# Substitutions in a nanobody against a ParB/Sulfiredoxin domain-containing protein

The starting nanobody covered a largely loop-built surface of its target, a ParB/Sulfiredoxin domain-containing protein from leotiomyceta. This surface comprised the N-terminal segment, a central patch of aromatic and aliphatic side chains bordered by charged ones, and a stretch near the C-terminus. All structures and effects described here were computed, and none was measured experimentally.

Target sequence: MTPKEPYLLGLVRIRLANLKPDPMKHIQTAKVDQLVEGFRKFGCGNDINKHAIPALMDRASFRDALAQAGIQSFSLCDVEEGSQLLSLPDTEKLAILYGEHRLEAARRHLPADNRWWLVKVYDRSRFNKIHENQTW

Starting nanobody (VHH) sequence: QVQLQESGGGLVQPGGSLRLSCAASGTFYSIEGMGWYRQAPGKERELVASIFGRYLTAYAESVEGRFTISRDNVKNTLYLQMNSLKPEDTAMYYCRDEETESWGQGTQVTVSS

A model of the two together, with the target as the first chain:
Amino acid sequence: MTPKEPYLLGLVRIRLANLKPDPMKHIQTAKVDQLVEGFRKFGCGNDINKHAIPALMDRASFRDALAQAGIQSFSLCDVEEGSQLLSLPDTEKLAILYGEHRLEAARRHLPADNRWWLVKVYDRSRFNKIHENQTW
Amino acid sequence: QVQLQESGGGLVQPGGSLRLSCAASGTFYSIEGMGWYRQAPGKERELVASIFGRYLTAYAESVEGRFTISRDNVKNTLYLQMNSLKPEDTAMYYCRDEETESWGQGTQVTVSS
């Protein structure tokens, strides 16, 4: 039984270069090392839905990107799995909601010509930012 | 492995307030992304509120403006402040660690006169 995930626009493969980790996220080297070792032993599972990285994108931008890639816009968030690579301009960065350690480990493990991950793309307009500047 | 334990549910009158807590523990746990979900009898479990890092939150439309999700990174505890409660908010409430897809056991919220 899969819970309802409001705001989900779809599942697609996205190159790691188009994913933007939170620059304020503290990366724990031990976690990254453990993930890289696991990737070497068991595979990284970058195409498995359970391992997908959630990221934000404008709904209109996502729709345009799908159209430019010729990806048919049937329900990407239902039972169909995201098997299509969505090619984005180098300047397009999707803020990830989590998975920074996984992203870093993937960058170390995956070869340069095959660095992508399955991404759950969420509608950016449904998320509220609390702070534009640091105020710790 | 992350272990999650909800608390704070109970019986409350319409218009009342409750604060739910979800304590997280376990080896290699961290609160990367957390959500509160609810399931009323006969309905699908649905996402109510999400928090990612310190700054990004989202709410289901039915609770926006009434519920507030927050976290205490020192205690590794997730909260849901529920105000202006309505009978339709009656449900079992679950916290979830979105990265590991781990669930708590739930805490019952009943809004009834």

Residues are numbered sequentially along each chain, without an antibody numbering scheme. Each candidate was made from the running best, initially the starting design, and compared with it.

## F52M

The first candidate replaced Phe52 in CDR2, which lay against target Leu97, Tyr98 and Phe127. It was predicted to bind worse. Methionine kept these partners, and binder Gly53 gained a backbone hydrogen bond with target Leu97, so the contacts did not explain the decline.

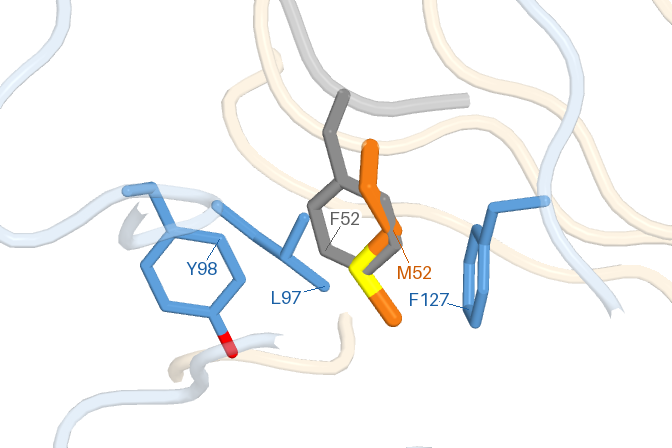
F52M beside target Leu97, Tyr98 and Phe127, with the old side chain in gray, the new one in orange and target residues in blue. Throughout, dashed lines are the polar contacts of just the one model drawn; the text follows the consensus of the predictions, so the two can differ.

## T57V

Thr57 in CDR2 formed a backbone hydrogen bond with target Asn128 and rested against Ile130. Valine here was predicted to bind better, and the candidate became the running best. Both contacts persisted. Exchanging a hydroxyl for a methyl group probably suited the nonpolar Ile130 while preserving the β-branched shape.

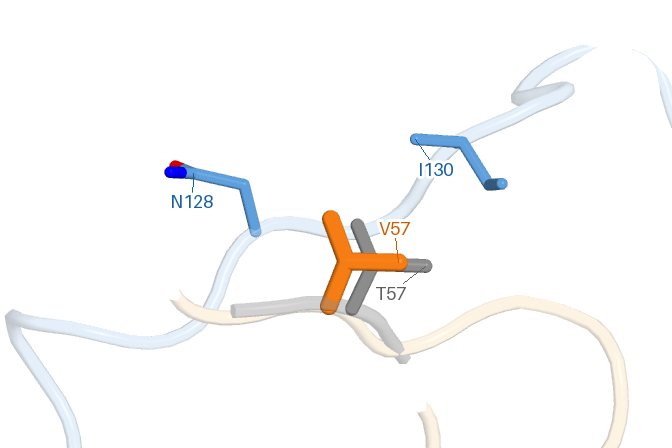
T57V with target Asn128 and Ile130.

## R54D

Arg54 in CDR2 only grazed target Ile130 and Trp136. With aspartate in its place, the nanobody was predicted to bind far worse. Asp54 retained only the marginal Ile130 contact, while binder Ala58 lost a hydrogen bond to target Tyr7 and binder Arg96 its salt bridge with target Glu5. Charge reversal may have been costly near the target's acidic Asp22 and Glu132.

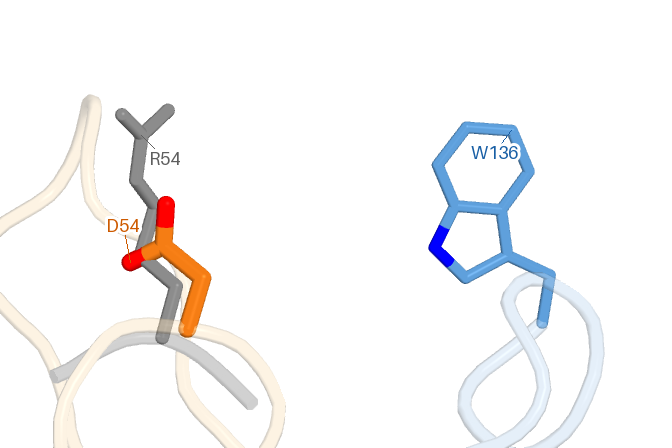
R54D with target Trp136.

## E99L

Glu99 in CDR3 lay against target Tyr98 and formed a salt bridge with Arg102. The leucine candidate was predicted to bind worse. It still touched Tyr98, but an uncharged side chain could not pair with Arg102, a likely cause of the decline. The salt bridge from binder Arg96 and a hydrogen bond from binder Glu98 to target Tyr98 also disappeared.

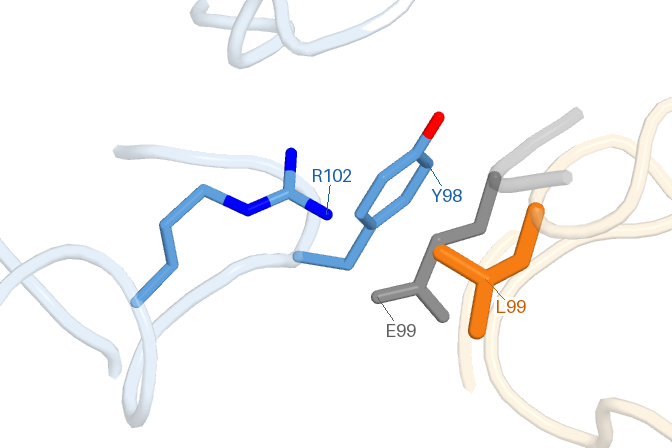
E99L with target Tyr98 and Arg102.

## Y55D/V57I/R96W

In CDR2, Tyr55 made a backbone hydrogen bond with target Ile130, and Val57 contacted Asn128 and Ile130. In CDR3, Arg96 paired with target Glu5 but sat near the like-charged Lys120. Substituting all three gave a candidate predicted to bind far worse.

Asp55 and Ile57 kept the backbone bonds, and Trp96 met target Pro3. However, the nanobody moved on the target, and framework Arg45 and Leu47 lost their backbone bonds with target Lys4. New contacts, including a salt bridge from binder Arg54 to target Asp22, apparently did not compensate. No single substitution could be blamed.

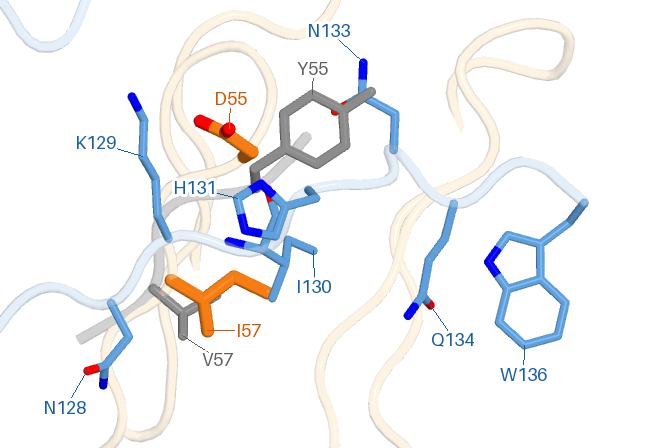
Y55D and V57I near target Asn128, Lys129, Ile130 and Trp136.

## G33A

Gly33 in CDR1 was in faint contact with target Tyr98. Adding a methyl group yielded a nanobody predicted to bind worse. Ala33 pressed against Tyr98, but neighboring binder Glu32 lost its contact with that ring, and binder Arg96 its salt bridge. This suggested that there was little spare room here.

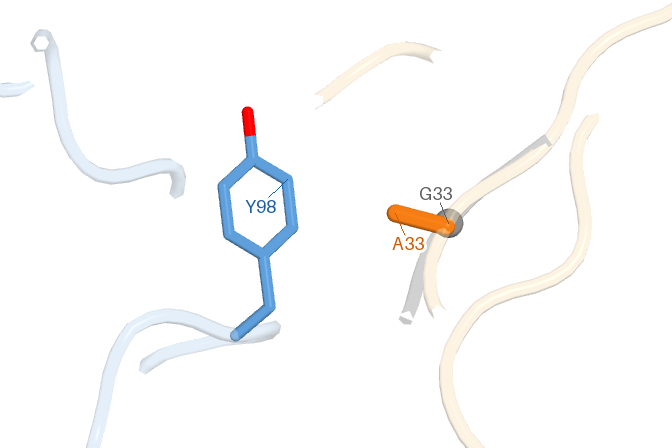
G33A with target Tyr98.

## S50N/F52Y/V57P

This candidate altered three CDR2 residues: Ser50, which touched and hydrogen-bonded to target Tyr7; Phe52, at the Leu97/Tyr98/Phe127 patch; and Val57, beside Asn128 and Ile130. It was predicted to bind far worse. No reliable binding arrangement emerged, so new contacts could not be assigned. Proline lacks a backbone NH and might have disrupted pairing with target Asn128, although its effect was not isolated.

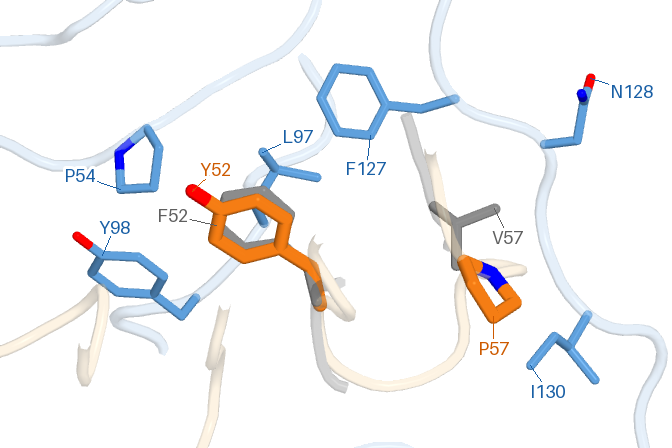
F52Y and V57P near target Leu97, Tyr98, Phe127, Asn128 and Ile130.

## S50L/R54N/E98I

Before substitution, Ser50 hydrogen-bonded to target Tyr7 and Arg54 skimmed Ile130 and Trp136. Glu98 in CDR3 made a backbone-mediated hydrogen bond to target Tyr98, though it lay near the like-charged Glu5. The combination was predicted to bind worse. Leu50, Asn54 and Ile98 only brushed target Phe127, Ile130 and Tyr98, respectively, and the framework lost its backbone bonds with target Lys4. The missing hydrogen bonds plausibly outweighed any relief of charge repulsion.

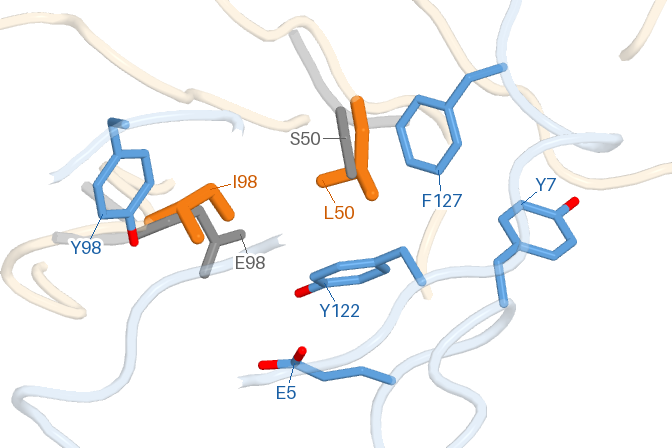
S50L and E98I near target Glu5, Tyr7, Tyr98 and Phe127.

## F52D/R54Y/Y55R

These CDR2 substitutions replaced Phe52 at the target's Leu97/Tyr98/Phe127 patch, Arg54 on the fringe of Ile130 and Trp136, and Tyr55, whose backbone bonded to Ile130. The resulting nanobody was predicted to bind far worse and could not be placed with confidence. Burying aspartate in a nonpolar patch would be expected to cost energy, but the other substitutions may also have contributed.

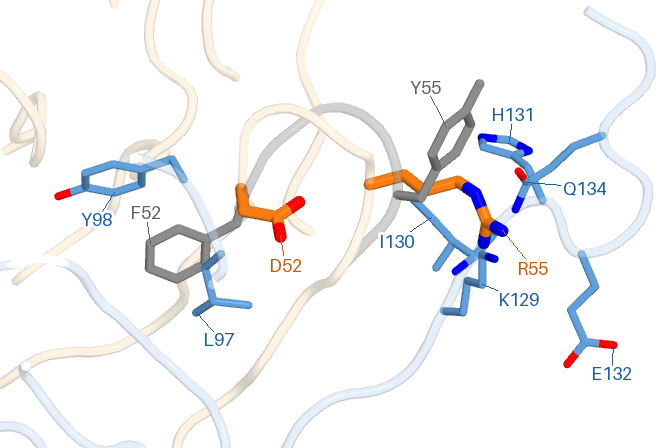
Y55R and F52D, laid onto the earlier design's pose, near target Leu97, Tyr98, Lys129, Ile130 and Glu132.

## Y55M

Tyr55, backbone-bonded to target Ile130, was next changed alone. The methionine candidate was predicted to bind about as well as the running best and was not carried forward. Met55 kept the bond and reached target Glu132, while binder Arg96 lost its salt bridge. The tyrosine ring thus seemed dispensable.

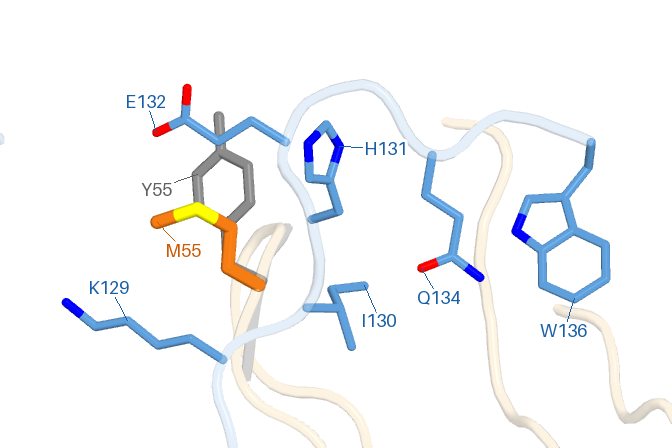
Y55M near target Lys129, Ile130, Glu132 and Trp136.

## L56W

The nanobody's Leu56, in CDR2, sat against target Phe127 and Lys129. With tryptophan there, the candidate was predicted to bind better and became the running best, now carrying L56W/T57V. The indole kept both partners and also reached the target's own Leu56, Leu97 and Asn128. Fuller coverage of this partly hydrophobic surface probably outweighed the hydrogen bonds lost from binder Ala58 and Glu98.

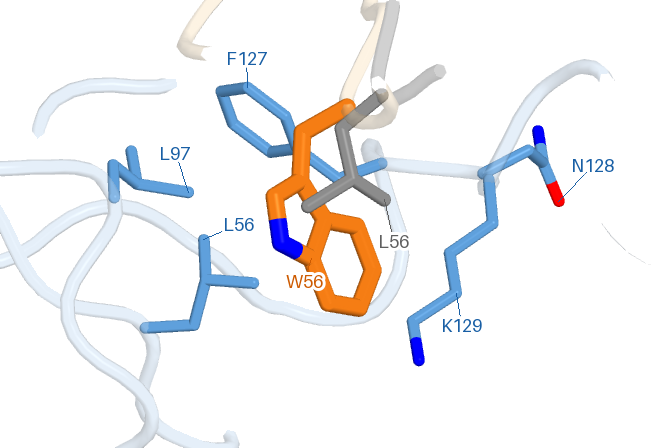
L56W with target Leu56, Leu97, Phe127, Asn128 and Lys129.

## R54H

In the running best, Arg54 had no persistent contact with the target. The histidine candidate was predicted to bind worse. His54 touched target Glu132, binder Tyr55 hydrogen-bonded to target Asp22, and framework Leu47 met target Pro6, so the contacts offered no explanation. As with R54D, losing a positive charge near acidic target residues may have mattered.

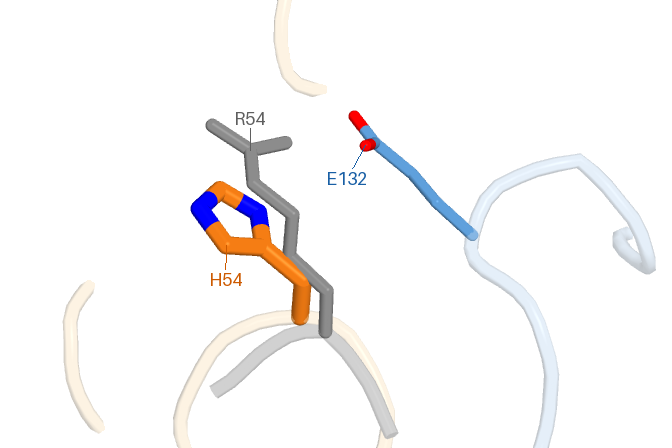
R54H with target Glu132.

## Y29F/F52M/Y55H

Tyr29 in CDR1 made no lasting target contact. Phe52 occupied the target's Leu97/Tyr98/Phe127 patch, and Tyr55 touched Lys129 while backbone-bonded to Ile130. Changed together, they produced a candidate predicted to bind better, which became the running best.

Phe29 settled against target Ala30, Lys31 and Gln34, a new helical contact. Met52 retained Leu97 and Tyr98 but not Phe127, and His55 added packing against Ile130. Binder Arg54 reached target Glu132 and binder Tyr59 hydrogen-bonded to target Tyr7, although the framework's backbone bonds with Lys4 were lost. Credit could not be apportioned. Since F52M alone had been unfavorable earlier, it either depended on its new surroundings or was offset by the other substitutions.

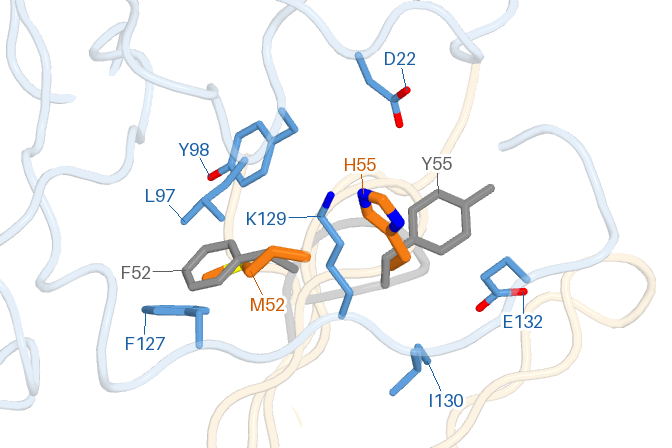
Y55H and F52M near target Leu97, Tyr98, Phe127, Lys129 and Ile130.

## F29W/W56Y/E99V

Phe29 lay along the target helix at Ala30, Lys31 and Gln34. Trp56 spanned target Leu56, Leu97, Arg124 and residues 127–129, and Glu99 paired with Arg102 beside Tyr98. The candidate replacing all three was predicted to bind worse. Trp29 only grazed Lys31, Tyr56 no longer reached Arg124 or Asn128, and Val99 kept Tyr98 without the salt bridge. Any of these losses could have contributed, and the last echoed E99L.

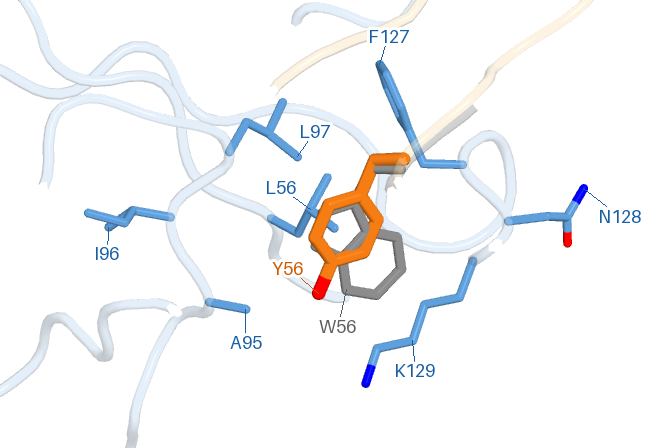
W56Y near target Leu56, Leu97, Phe127, Asn128 and Lys129.

## R96Y

At this stage Arg96 rested against target Pro3. The tyrosine version was predicted to bind worse. Tyr96 found no consistent partner, while binder Phe29 lost target Gln34 and framework Arg45 lost target Met1. A flexible, cationic side chain may have suited the N-terminal segment, with its acidic Glu5, better than a rigid ring.

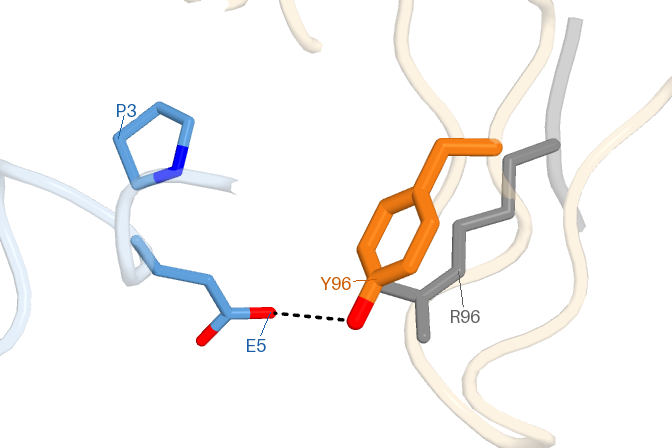
R96Y with target Pro3 and Glu5.

## F29E/M52F/A58P

Phe29 contacted the target helix, Met52 lay against target Leu97 and Tyr98, and Ala58 in CDR2 touched target Phe127. After all three substitutions, the nanobody was predicted to bind far worse. Glu29 kept only Lys31, Phe52 regained Phe127, and Pro58 met Tyr7 and Arg126. The binder was repositioned, and Gly53 and His55 lost their backbone bonds with target Leu97 and Ile130, the latter pairing instead with binder Arg54. This slip in CDR2 pairing may have driven the decline, but could not be traced to one substitution.

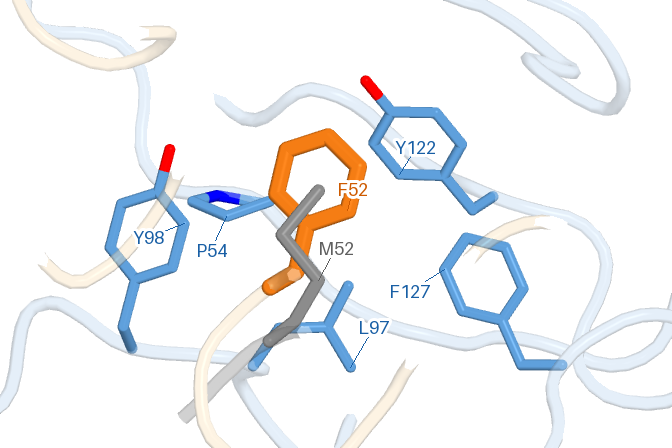
M52F near target Leu97, Tyr98 and Phe127.

## Final design and target preferences

The best design overall carried Y29F/F52M/Y55H/L56W/T57V. It was predicted to bind far better than the starting nanobody, and its interface was modelled with confidence.

Final sequence: QVQLQESGGGLVQPGGSLRLSCAASGTFFSIEGMGWYRQAPGKERELVASIMGRHWVAYAESVEGRFTISRDNVKNTLYLQMNSLKPEDTAMYYCRDEETESWGQGTQVTVSS

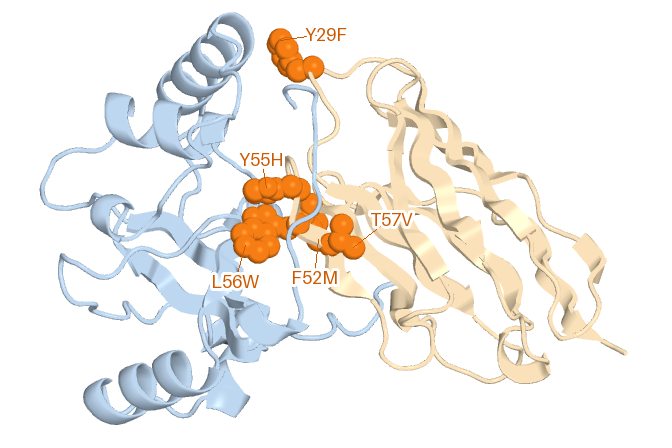
The whole final complex, with the target in pale blue, the nanobody in pale orange and side chains that differ from the start as orange spheres.

The predictions favored an interface centered on CDR2, with binder Gly53, His55 and Val57 backbone-bonded to target Leu97, Ile130 and Asn128. The clearest preferences were a large aromatic at binder position 56, covering target Leu97 and Phe127, and a compact nonpolar residue at 57, beside Ile130. Position 52 appeared to need a hydrophobic side chain, whereas 55 accepted several types. Phenylalanine at 29 fitted the target helix, although its benefit was never isolated.

Around this core, the predictions favored keeping Arg54, which finally paired with target Asp22, Glu99 opposite target Arg102, and Arg96 beside target Pro3. They also favored retaining glycine at binder position 33. They argued against an acid at 54, a hydrophobic replacement at 99 or an aromatic at 96. With less certainty, because these were tested only in combinations, they disfavored replacing Ser50 or placing aspartate at 52 or 55, or proline at 57 or 58, in CDR2.